# A minibinder against archaeal translation initiation factor 1A

The target was translation initiation factor 1A from a Thermoprotei archaeon.

Target sequence: MVKQVPEEEKQELRLPSEWEVVGVVTKLLGYDRLEVKCADGHTRIARIPGRFKKKVWFREGDIVLVAPWDFQAKSKADVVWRYSRDEVRELDKMGMLKFLETR

Starting binder sequence: QEKREAEPDLARFANYAIYLQNAAENTGSSEFADILREFQSLLKALKKADPAERRKVIRELRRVIKRWRALLRRLVQQ

Predicted starting complex, target first:
């Protein structure tokens, strides 16, 4: 018998593509914008897209995935994902959160 | 100073190397160190690439990222 598990319950951690960057929310700016300190050393104003509104509450200290804009990529981004506590733990195991140590 | 994002692919891939470096340091693994070295070599090639070679080098960089992600996923399954 072949044991093939269907993929109807995929729980894969979202990892950044080459267009995405991990960051920490440092300020809530109002008007669906966050200040995010990113792993590449840039601090960006990130826009919260409509799909997150009324479903996700962002707080200072949240770990997020952002996509810098094509224009003004060092200062502007869109929020792509907010990591859960369990996901943050996995990112930490991977060394993805070393930028939080700030040095 | 340049305000334009004239070469976003190089800068984006160079920033991505931060993750590869952190993973290699975090794990101490020769597999992660090897993939970092391969990625860094491709970054040098991208910086030197003429327009005809640029697409090929970017394709290889993406292939390395895909392998790196697969390696990371195995790490968290332990």
């Amino acid at each position: 018998m072949v044991k093939q598990v269907p993929e109807e319950e995929k729980q894969e951690l979202r990892l950044p593509s080459e267009w995405e960057v991990v960051g920490v929310v440092t300020k809530l700016l109002g008007y669906d914008r966050l200040e995010v300190k990113c792993a590449d050393g840039h601090t960006r104003i990130a826009r919260i897209p409509g799909r997150f509104k009324k479903k996700v509450w962002f707080r200072e200290g949240d770990i997020v995935l952002v996509a810098p804009w094509d224009f003004q990529a060092k200062s502007k981004a869109d929020v792509v994902w907010r990591y859960s506590r369990d996901e943050v733990r996995e990112l930490d195991k991977m060394g993805m959160l070393k930028f939080l140590e700030t040095r | 100073q340049e305000k334009r994002e004239a070469e976003p692919d190089l800068a984006r891939f160079a920033n991505y190397a931060i993750y590869l470096q952190n993973a290699a340091e975090n794990t101490g693994s020769s597999e992660f160190a090897d993939i970092l070295r391969e990625f860094q070599s491709l970054l040098k090639a991208l910086k030197k690439a003429d327009p005809a070679e640029r697409r090929k080098v970017i394709r290889e960089l993406r292939r390395v990222i895909k392998r790196w992600r697969a390696l990371l996923r195995r790490l968290v399954q332990q």

All structures and outcomes described here were predicted by computation, and none was measured in an experiment.

## The target's Leu15–Trp19 loop and the region around Lys93

The first candidate, Arg69Lys in binder helix 3, outperformed the starting design in silico. Lysine preserved the positive charge, the packing against target Leu15 and the hydrogen bond to the backbone of target Pro16. It gave up contact with target Ser17, and binder Asn15 lost a hydrogen bond to target Asp40. These losses did not explain the gain, although the slimmer side chain may have fitted the loop more easily. This candidate became the working design.

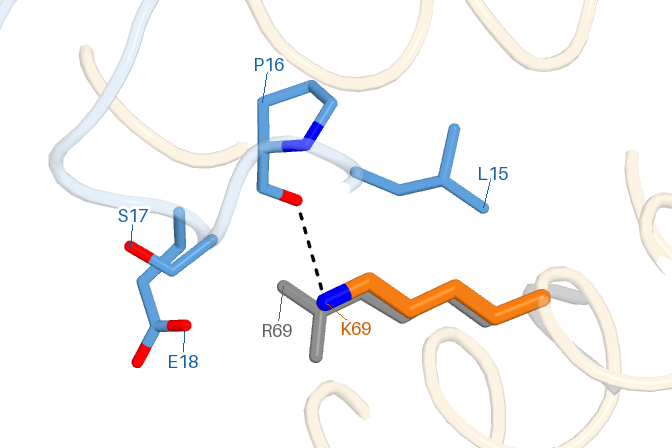
Arg69Lys beside target Leu15, Pro16, Ser17 and Glu18, with the old side chain gray, the new one orange and target residues blue. Each close-up shows one of several predicted models, with close polar atoms joined by dashes; the text counts only contacts that most of the models share.

With Asn26Gln/Ile65Lys, predicted binding was much weaker. In helix 1, Gln26 retained the hydrogen bond to the backbone of target Lys93 and also reached that of Asp92, but no longer packed against Gly95. In helix 3, Lys65 formed a salt bridge with target Glu18 where isoleucine had made no lasting contact. Binder Tyr19, meanwhile, lost its packing on target Val22. The added polar contacts may have come at the cost of fit, but neither substitution could be blamed individually, and the pair was dropped.

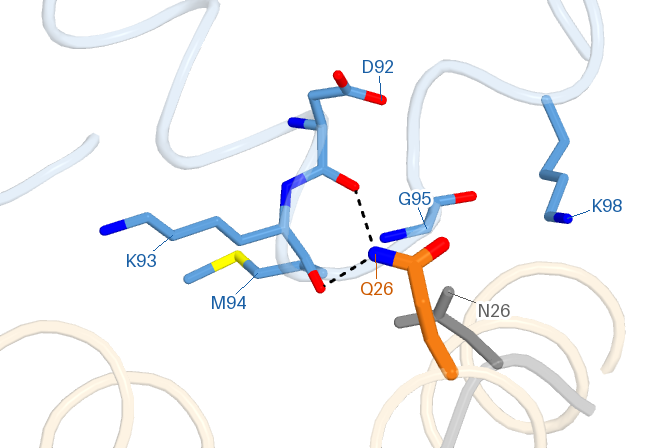
Asn26Gln near target Asp92, Lys93, Met94, Gly95 and Lys98.

Tyr16Lys/Asn22Ala, both in helix 1, also underperformed the working design by a wide margin in silico. Tyr16 had lain across target Pro16, Ser17 and Glu18 and hydrogen-bonded to the Pro16 backbone, while Asn22 had rested against target Lys98. The candidate could not be placed reliably on the target, so its new contacts were unknown. Exchanging a broad ring for a flexible, charged chain was one plausible cause, though the two substitutions were not separated.

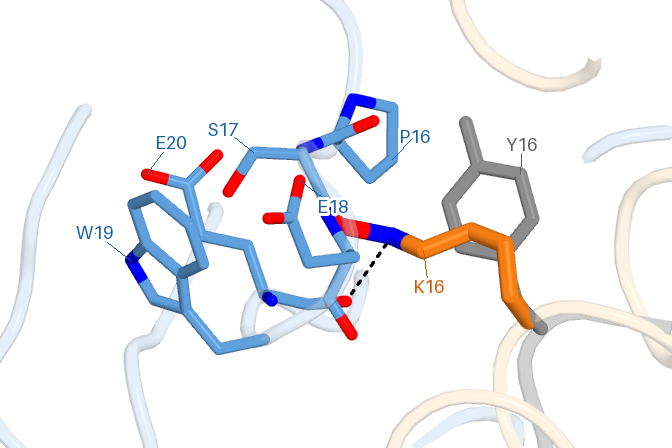
Tyr16Lys beside the target segment from Pro16 to Glu20.

Arg12Ala/Lys69Arg was expected to hurt binding severely. Arg12, in helix 1, had packed on target Trp19, whereas alanine only grazed target Glu18. The restored Arg69 made the same contacts with target Leu15 and Pro16 as lysine had. Both the loss of cover over Trp19 and the reversal of the earlier gain could have contributed, and the working design kept Arg12 and Lys69.

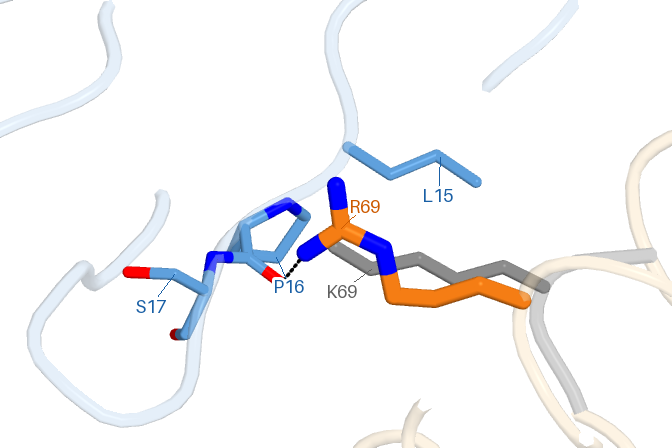
Lys69Arg beside target Leu15, Pro16 and Ser17.

Tyr16Leu left predicted binding about the same. Leucine still packed along target Pro16, Ser17 and Glu18 but had no hydroxyl to offer the backbone. Elsewhere, binder Arg12 gained hydrogen bonds to the backbone of target Pro68 and Trp69, and binder Asn22 to that of target Gly95. These may have compensated in this particular background. Tyrosine was retained.

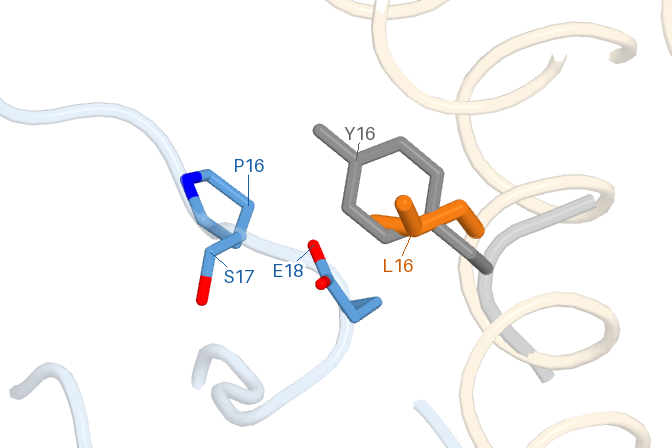
Tyr16Leu against target Pro16, Ser17 and Glu18.

For Ala14Ser, in helix 1, predicted binding was stronger. Neither alanine nor serine made steady contact with the target, but nearby binder Arg12 gained a salt bridge with target Glu18. The benefit was therefore probably indirect, perhaps through a small adjustment of the helix. Ser14 joined Lys69 in the working design.

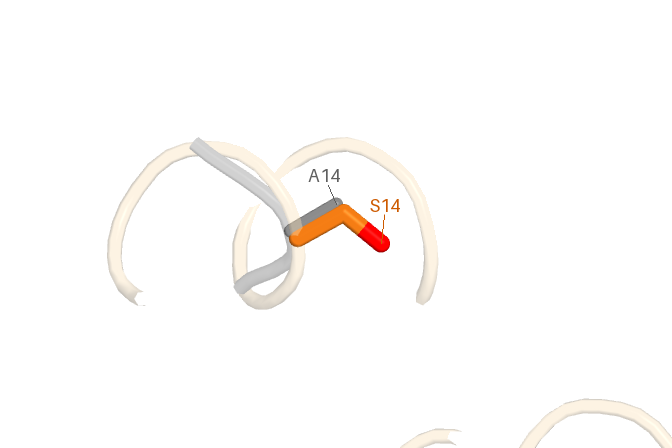
Ala14Ser, with no target residue near enough to be drawn.

## The hydrophobic surface from target Met94 to Val22

Asn26Thr/Val76Leu outperformed the working design in silico. Thr26 traded the hydrogen bond to the backbone of target Lys93 for packing on Met94, while staying against Gly95. In helix 3, the longer Leu76 kept valine's contacts with target Glu90 and Met94 and extended to Lys93. Binder Phe32, in helix 2, also met Met94, binder Asn22 packed on Gly95, and binder Glu25 formed a salt bridge with target Lys98. Closer nonpolar packing around the methionine was a reasonable explanation for the joint effect. Both substitutions were carried forward.

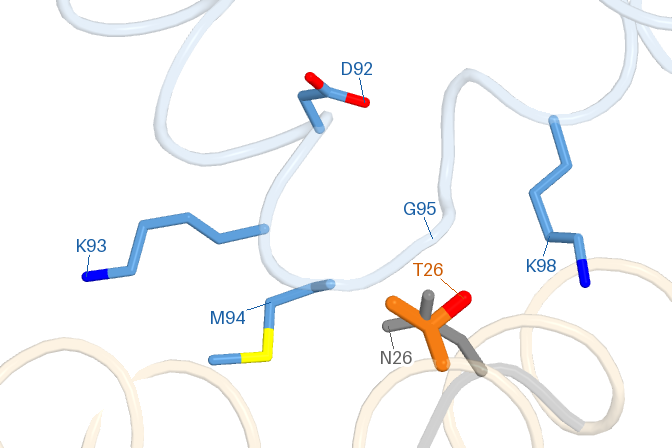
Asn26Thr near target Asp92, Lys93, Met94, Gly95 and Lys98.

The helix 1 pair Tyr19Phe/Ala23Thr was expected to hurt binding. Phenylalanine preserved the ring's packing against target Pro16, Val22, Ala39 and Met96 but could not hydrogen-bond to the Val22 backbone. Threonine packed against target Met94, which alanine had scarcely reached. The missing hydroxyl was the likelier cause, although this candidate alone could not establish that. Neither substitution was kept.

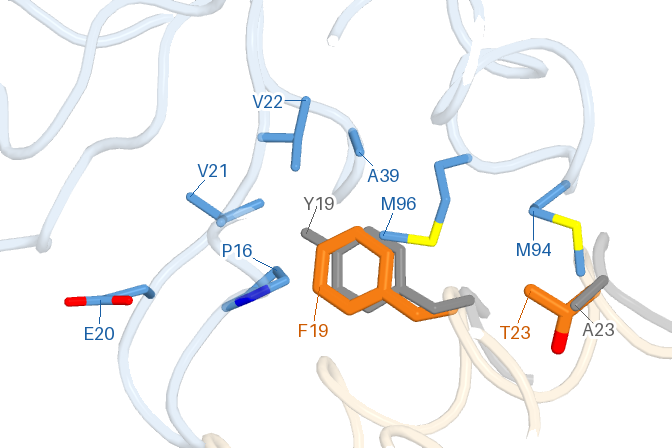
Tyr19Phe/Ala23Thr among target Pro16, Val22, Ala39, Met94 and Met96.

## The face of binder helix 1 and the margins of helix 3

Arg12Asn/Tyr16Leu underperformed in silico. Asn12 still packed on target Glu18 and Trp19, but its neutral amide could not sustain the salt bridge to Glu18. Leu16 again kept the loop packing without the hydrogen bond to target Pro16. Binder Pro8 came against Glu18 and Trp19, while binder Arg62 lost its packing on Glu18. The loss of polar anchoring may have mattered, though the share due to each substitution was unresolved. The pair was set aside.

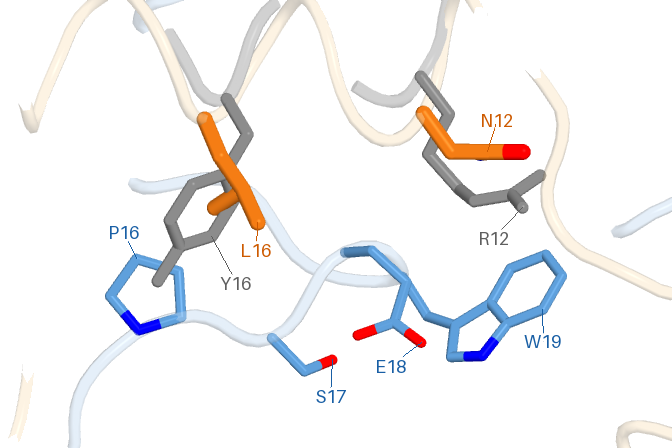
Arg12Asn/Tyr16Leu beside target Pro16, Ser17, Glu18 and Trp19.

Lys66Arg, in helix 3, was expected neither to help nor to hurt. It conserved the charge at a position where neither side chain engaged the target persistently, and Lys66 stayed.

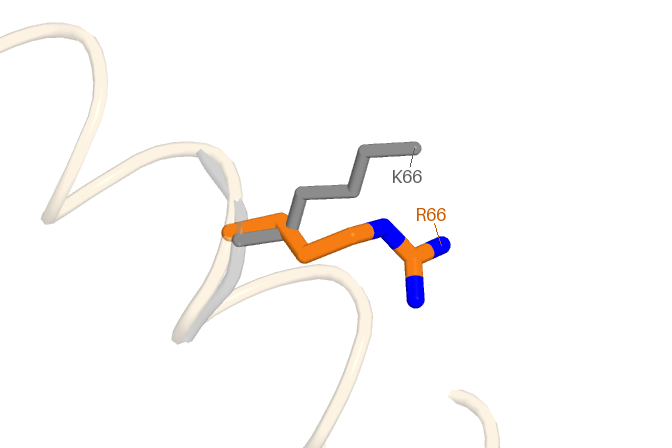
Lys66Arg, with no target residue within drawing range.

On its own, Ala23Thr performed on a par with the working design in silico. Threonine packed on target Met94 and Met96, improving on alanine's glancing contact, and binder Leu75 also packed on Met94. However, binder Asn22 lost its packing on target Gly95. The site apparently had room for a small branched residue without rewarding it, so alanine remained.

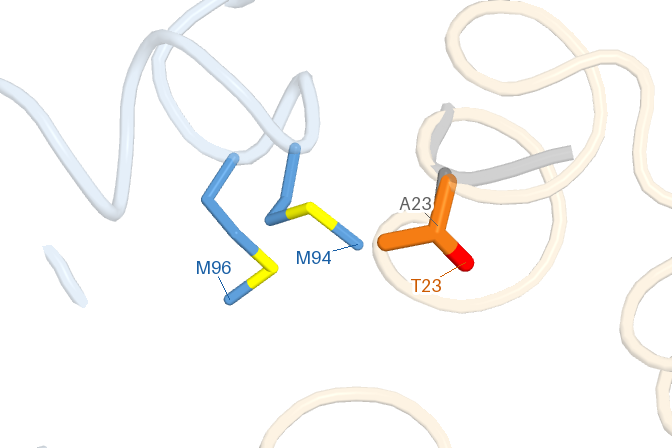
Ala23Thr beside target Met94 and Met96.

Predicted binding was weaker with Tyr19Phe alone. The ring kept its neighbors, but the hydrogen bond to the backbone of target Val22 disappeared, as did the salt bridge between binder Arg12 and target Glu18. Since Ala23Thr had been neutral, this result pointed to Tyr19Phe as the liability in their earlier pairing. The hydroxyl probably satisfied a backbone group within an otherwise nonpolar patch and helped to position the helix. Tyr19 was retained.

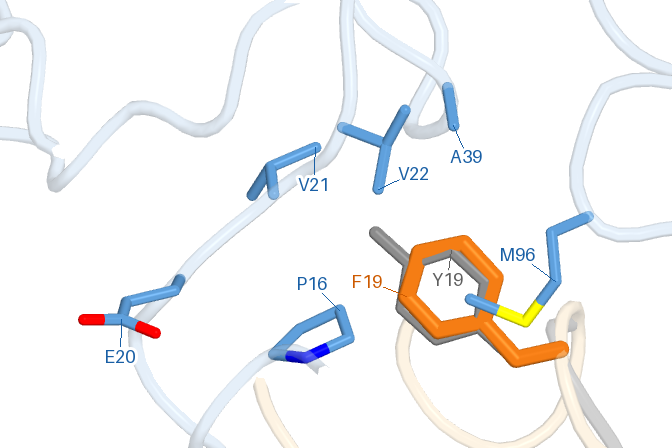
Tyr19Phe among target Pro16, Glu20, Val21, Val22, Ala39 and Met96.

Gln77Arg made no appreciable difference to predicted binding. Near the end of helix 3, glutamine had no stable partner on the target, and the added positive charge found none either. It was not adopted.

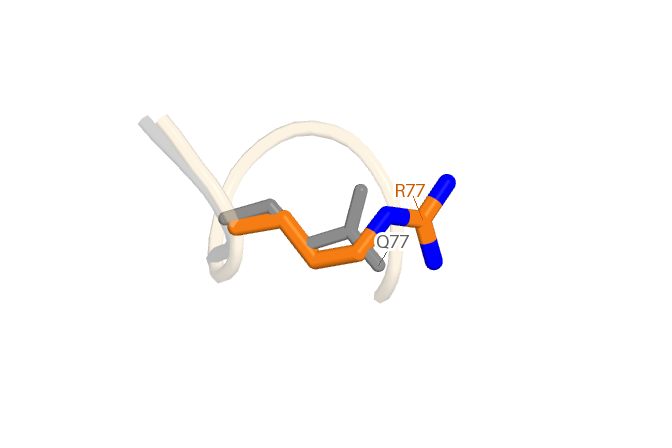
Gln77Arg, with no target residue close enough to appear.

Thr26Ala matched the working design in silico. Threonine's packing on target Met94 and Gly95 gave way to light contact with those residues and Lys93. Threonine itself thus seemed dispensable, suggesting that the earlier gain had come from Leu76, from the removal of Asn26, or from both. The working design kept Thr26.

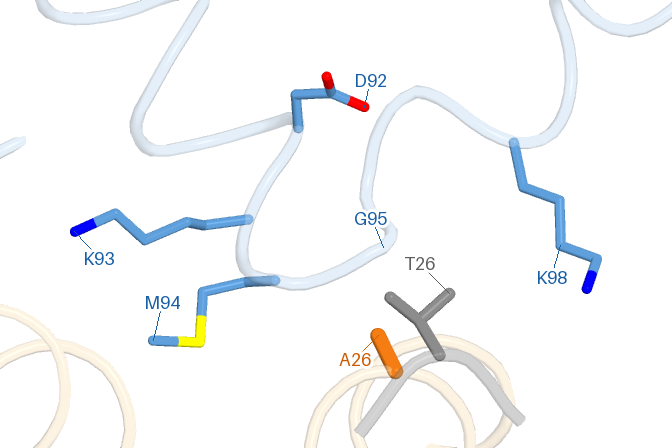
Thr26Ala near target Asp92, Lys93, Met94, Gly95 and Lys98.

## The aromatic residues of binder helix 1

Tyr16Leu, now made in the background containing Ser14, Thr26 and Leu76, was expected to hurt binding. As before, leucine covered the loop without bonding to the backbone of target Pro16. Binder Arg12 lost its salt bridge to target Glu18 and bonded instead to the Trp69 backbone, while binder Asn15 lost its packing on target Asp40. New contacts from binder Pro8 evidently did not compensate.

The earlier background had lacked that salt bridge, which might explain why it had tolerated leucine. Tyr16Leu could also have accounted for the decline seen with Arg12Asn/Tyr16Leu. Tyrosine stayed in place.

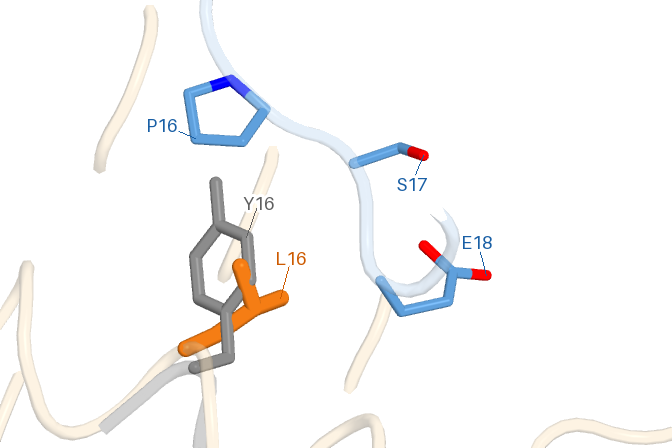
Tyr16Leu along target Pro16, Ser17 and Glu18.

When the two tyrosines were replaced together in Tyr16Leu/Tyr19Phe, predicted binding was far weaker. The new side chains retained their packing, but the hydrogen bonds from these positions to the backbone of target Pro16 and Val22 were gone. Binder Arg12 withdrew from target Glu18, and binder Phe32 from target Met94, despite new backbone hydrogen bonds from binder Asn22 and Lys69. The penalty exceeded that of either substitution alone, consistent with each tyrosine helping to hold the binder in register. The candidate was discarded.

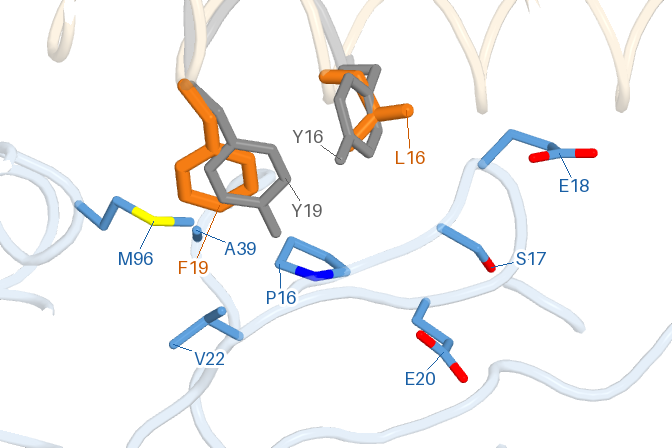
Tyr16Leu/Tyr19Phe with target Pro16, Ser17, Glu18, Val22, Ala39 and Met96.

Phe13Tyr/Leu75Val left predicted binding essentially unchanged. Tyr13 added a hydrogen bond to target Glu18, on which phenylalanine had only packed, but binder Arg12 lost its salt bridge to the same glutamate. In helix 3, Val75 packed on target Met94, which leucine had only brushed. One polar partner for Glu18 may simply have replaced another, and the pair was not carried forward.

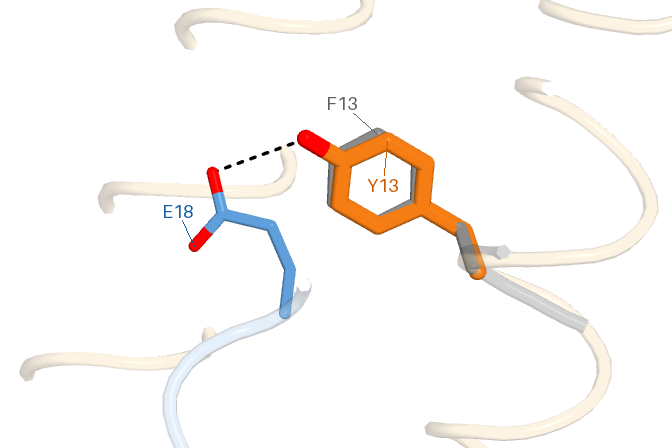
Phe13Tyr beside target Glu18.

## The flanks of target Met94

Leu75Met was expected to have little effect. The flexible methionine turned a marginal contact with target Met94 into packing. As with valine, closer contact brought no clear benefit, suggesting a permissive position at the edge of the patch. Leu75 remained.

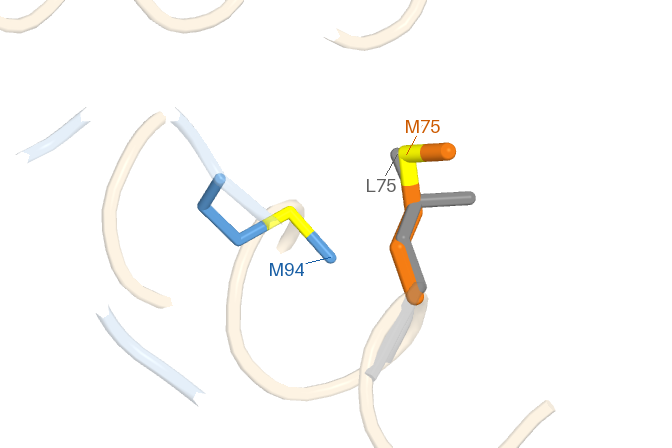
Leu75Met beside target Met94.

Ala23Lys underperformed heavily in silico. Lysine went beyond alanine's slight contact to pack on target Met94 and hydrogen-bond to the Lys93 backbone. However, binder Thr26 lost its packing on Met94 and binder Asn22 its packing on target Gly95. Binder Arg12 also switched its salt bridge from target Glu18 to Asp70. A long, charged side chain probably disturbed a nonpolar site that had accommodated alanine and threonine, and the substitution was rejected.

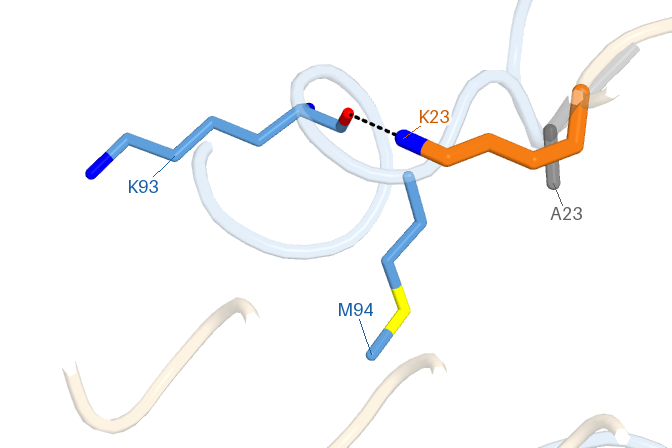
Ala23Lys beside target Lys93 and Met94.

## The assembled interface

The best design overall was Ala14Ser/Asn26Thr/Arg69Lys/Val76Leu. It far outperformed the starting design in silico, and its interface was predicted with confidence.

Final binder sequence: QEKREAEPDLARFSNYAIYLQNAAETTGSSEFADILREFQSLLKALKKADPAERRKVIRELRRVIKRWKALLRRLLQQ

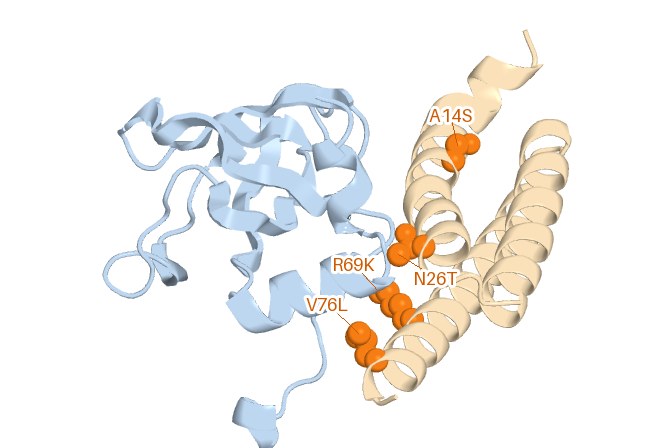
The whole final complex, with the target pale blue, the binder pale orange and the side chains that differ from the start as orange spheres.

The predictions favored a binder that combined nonpolar packing with hydrogen bonds to the target's backbone. Tyrosine was preferred at binder positions 16 and 19, where the rings covered the target's Pro16–Glu18 loop and Val22/Ala39/Met96 patch and the hydroxyls reached the backbone. Along the same loop, lysine was favored over arginine at binder position 69, and serine at position 14 seemed to help indirectly. Binder Arg12, Arg62 and Arg73 supplied positive charge opposite target Glu18 and Glu12, although their individual contributions were not isolated.

Around target Met94 and Met96, the favored arrangement was a hydrophobic surface of binder Phe32, Trp68, Leu72 and Leu76, with small residues, alanine or threonine, at positions 23 and 26. The predictions argued against removing the tyrosine hydroxyls, especially together, and against lysine at position 23. They also gave grounds for caution with long polar side chains at positions 26 and 65, which had been tested only as a pair. Substitutions at binder positions 66, 75 and 77 offered no predicted advantage, and an added contact was of little apparent value when it displaced an existing one.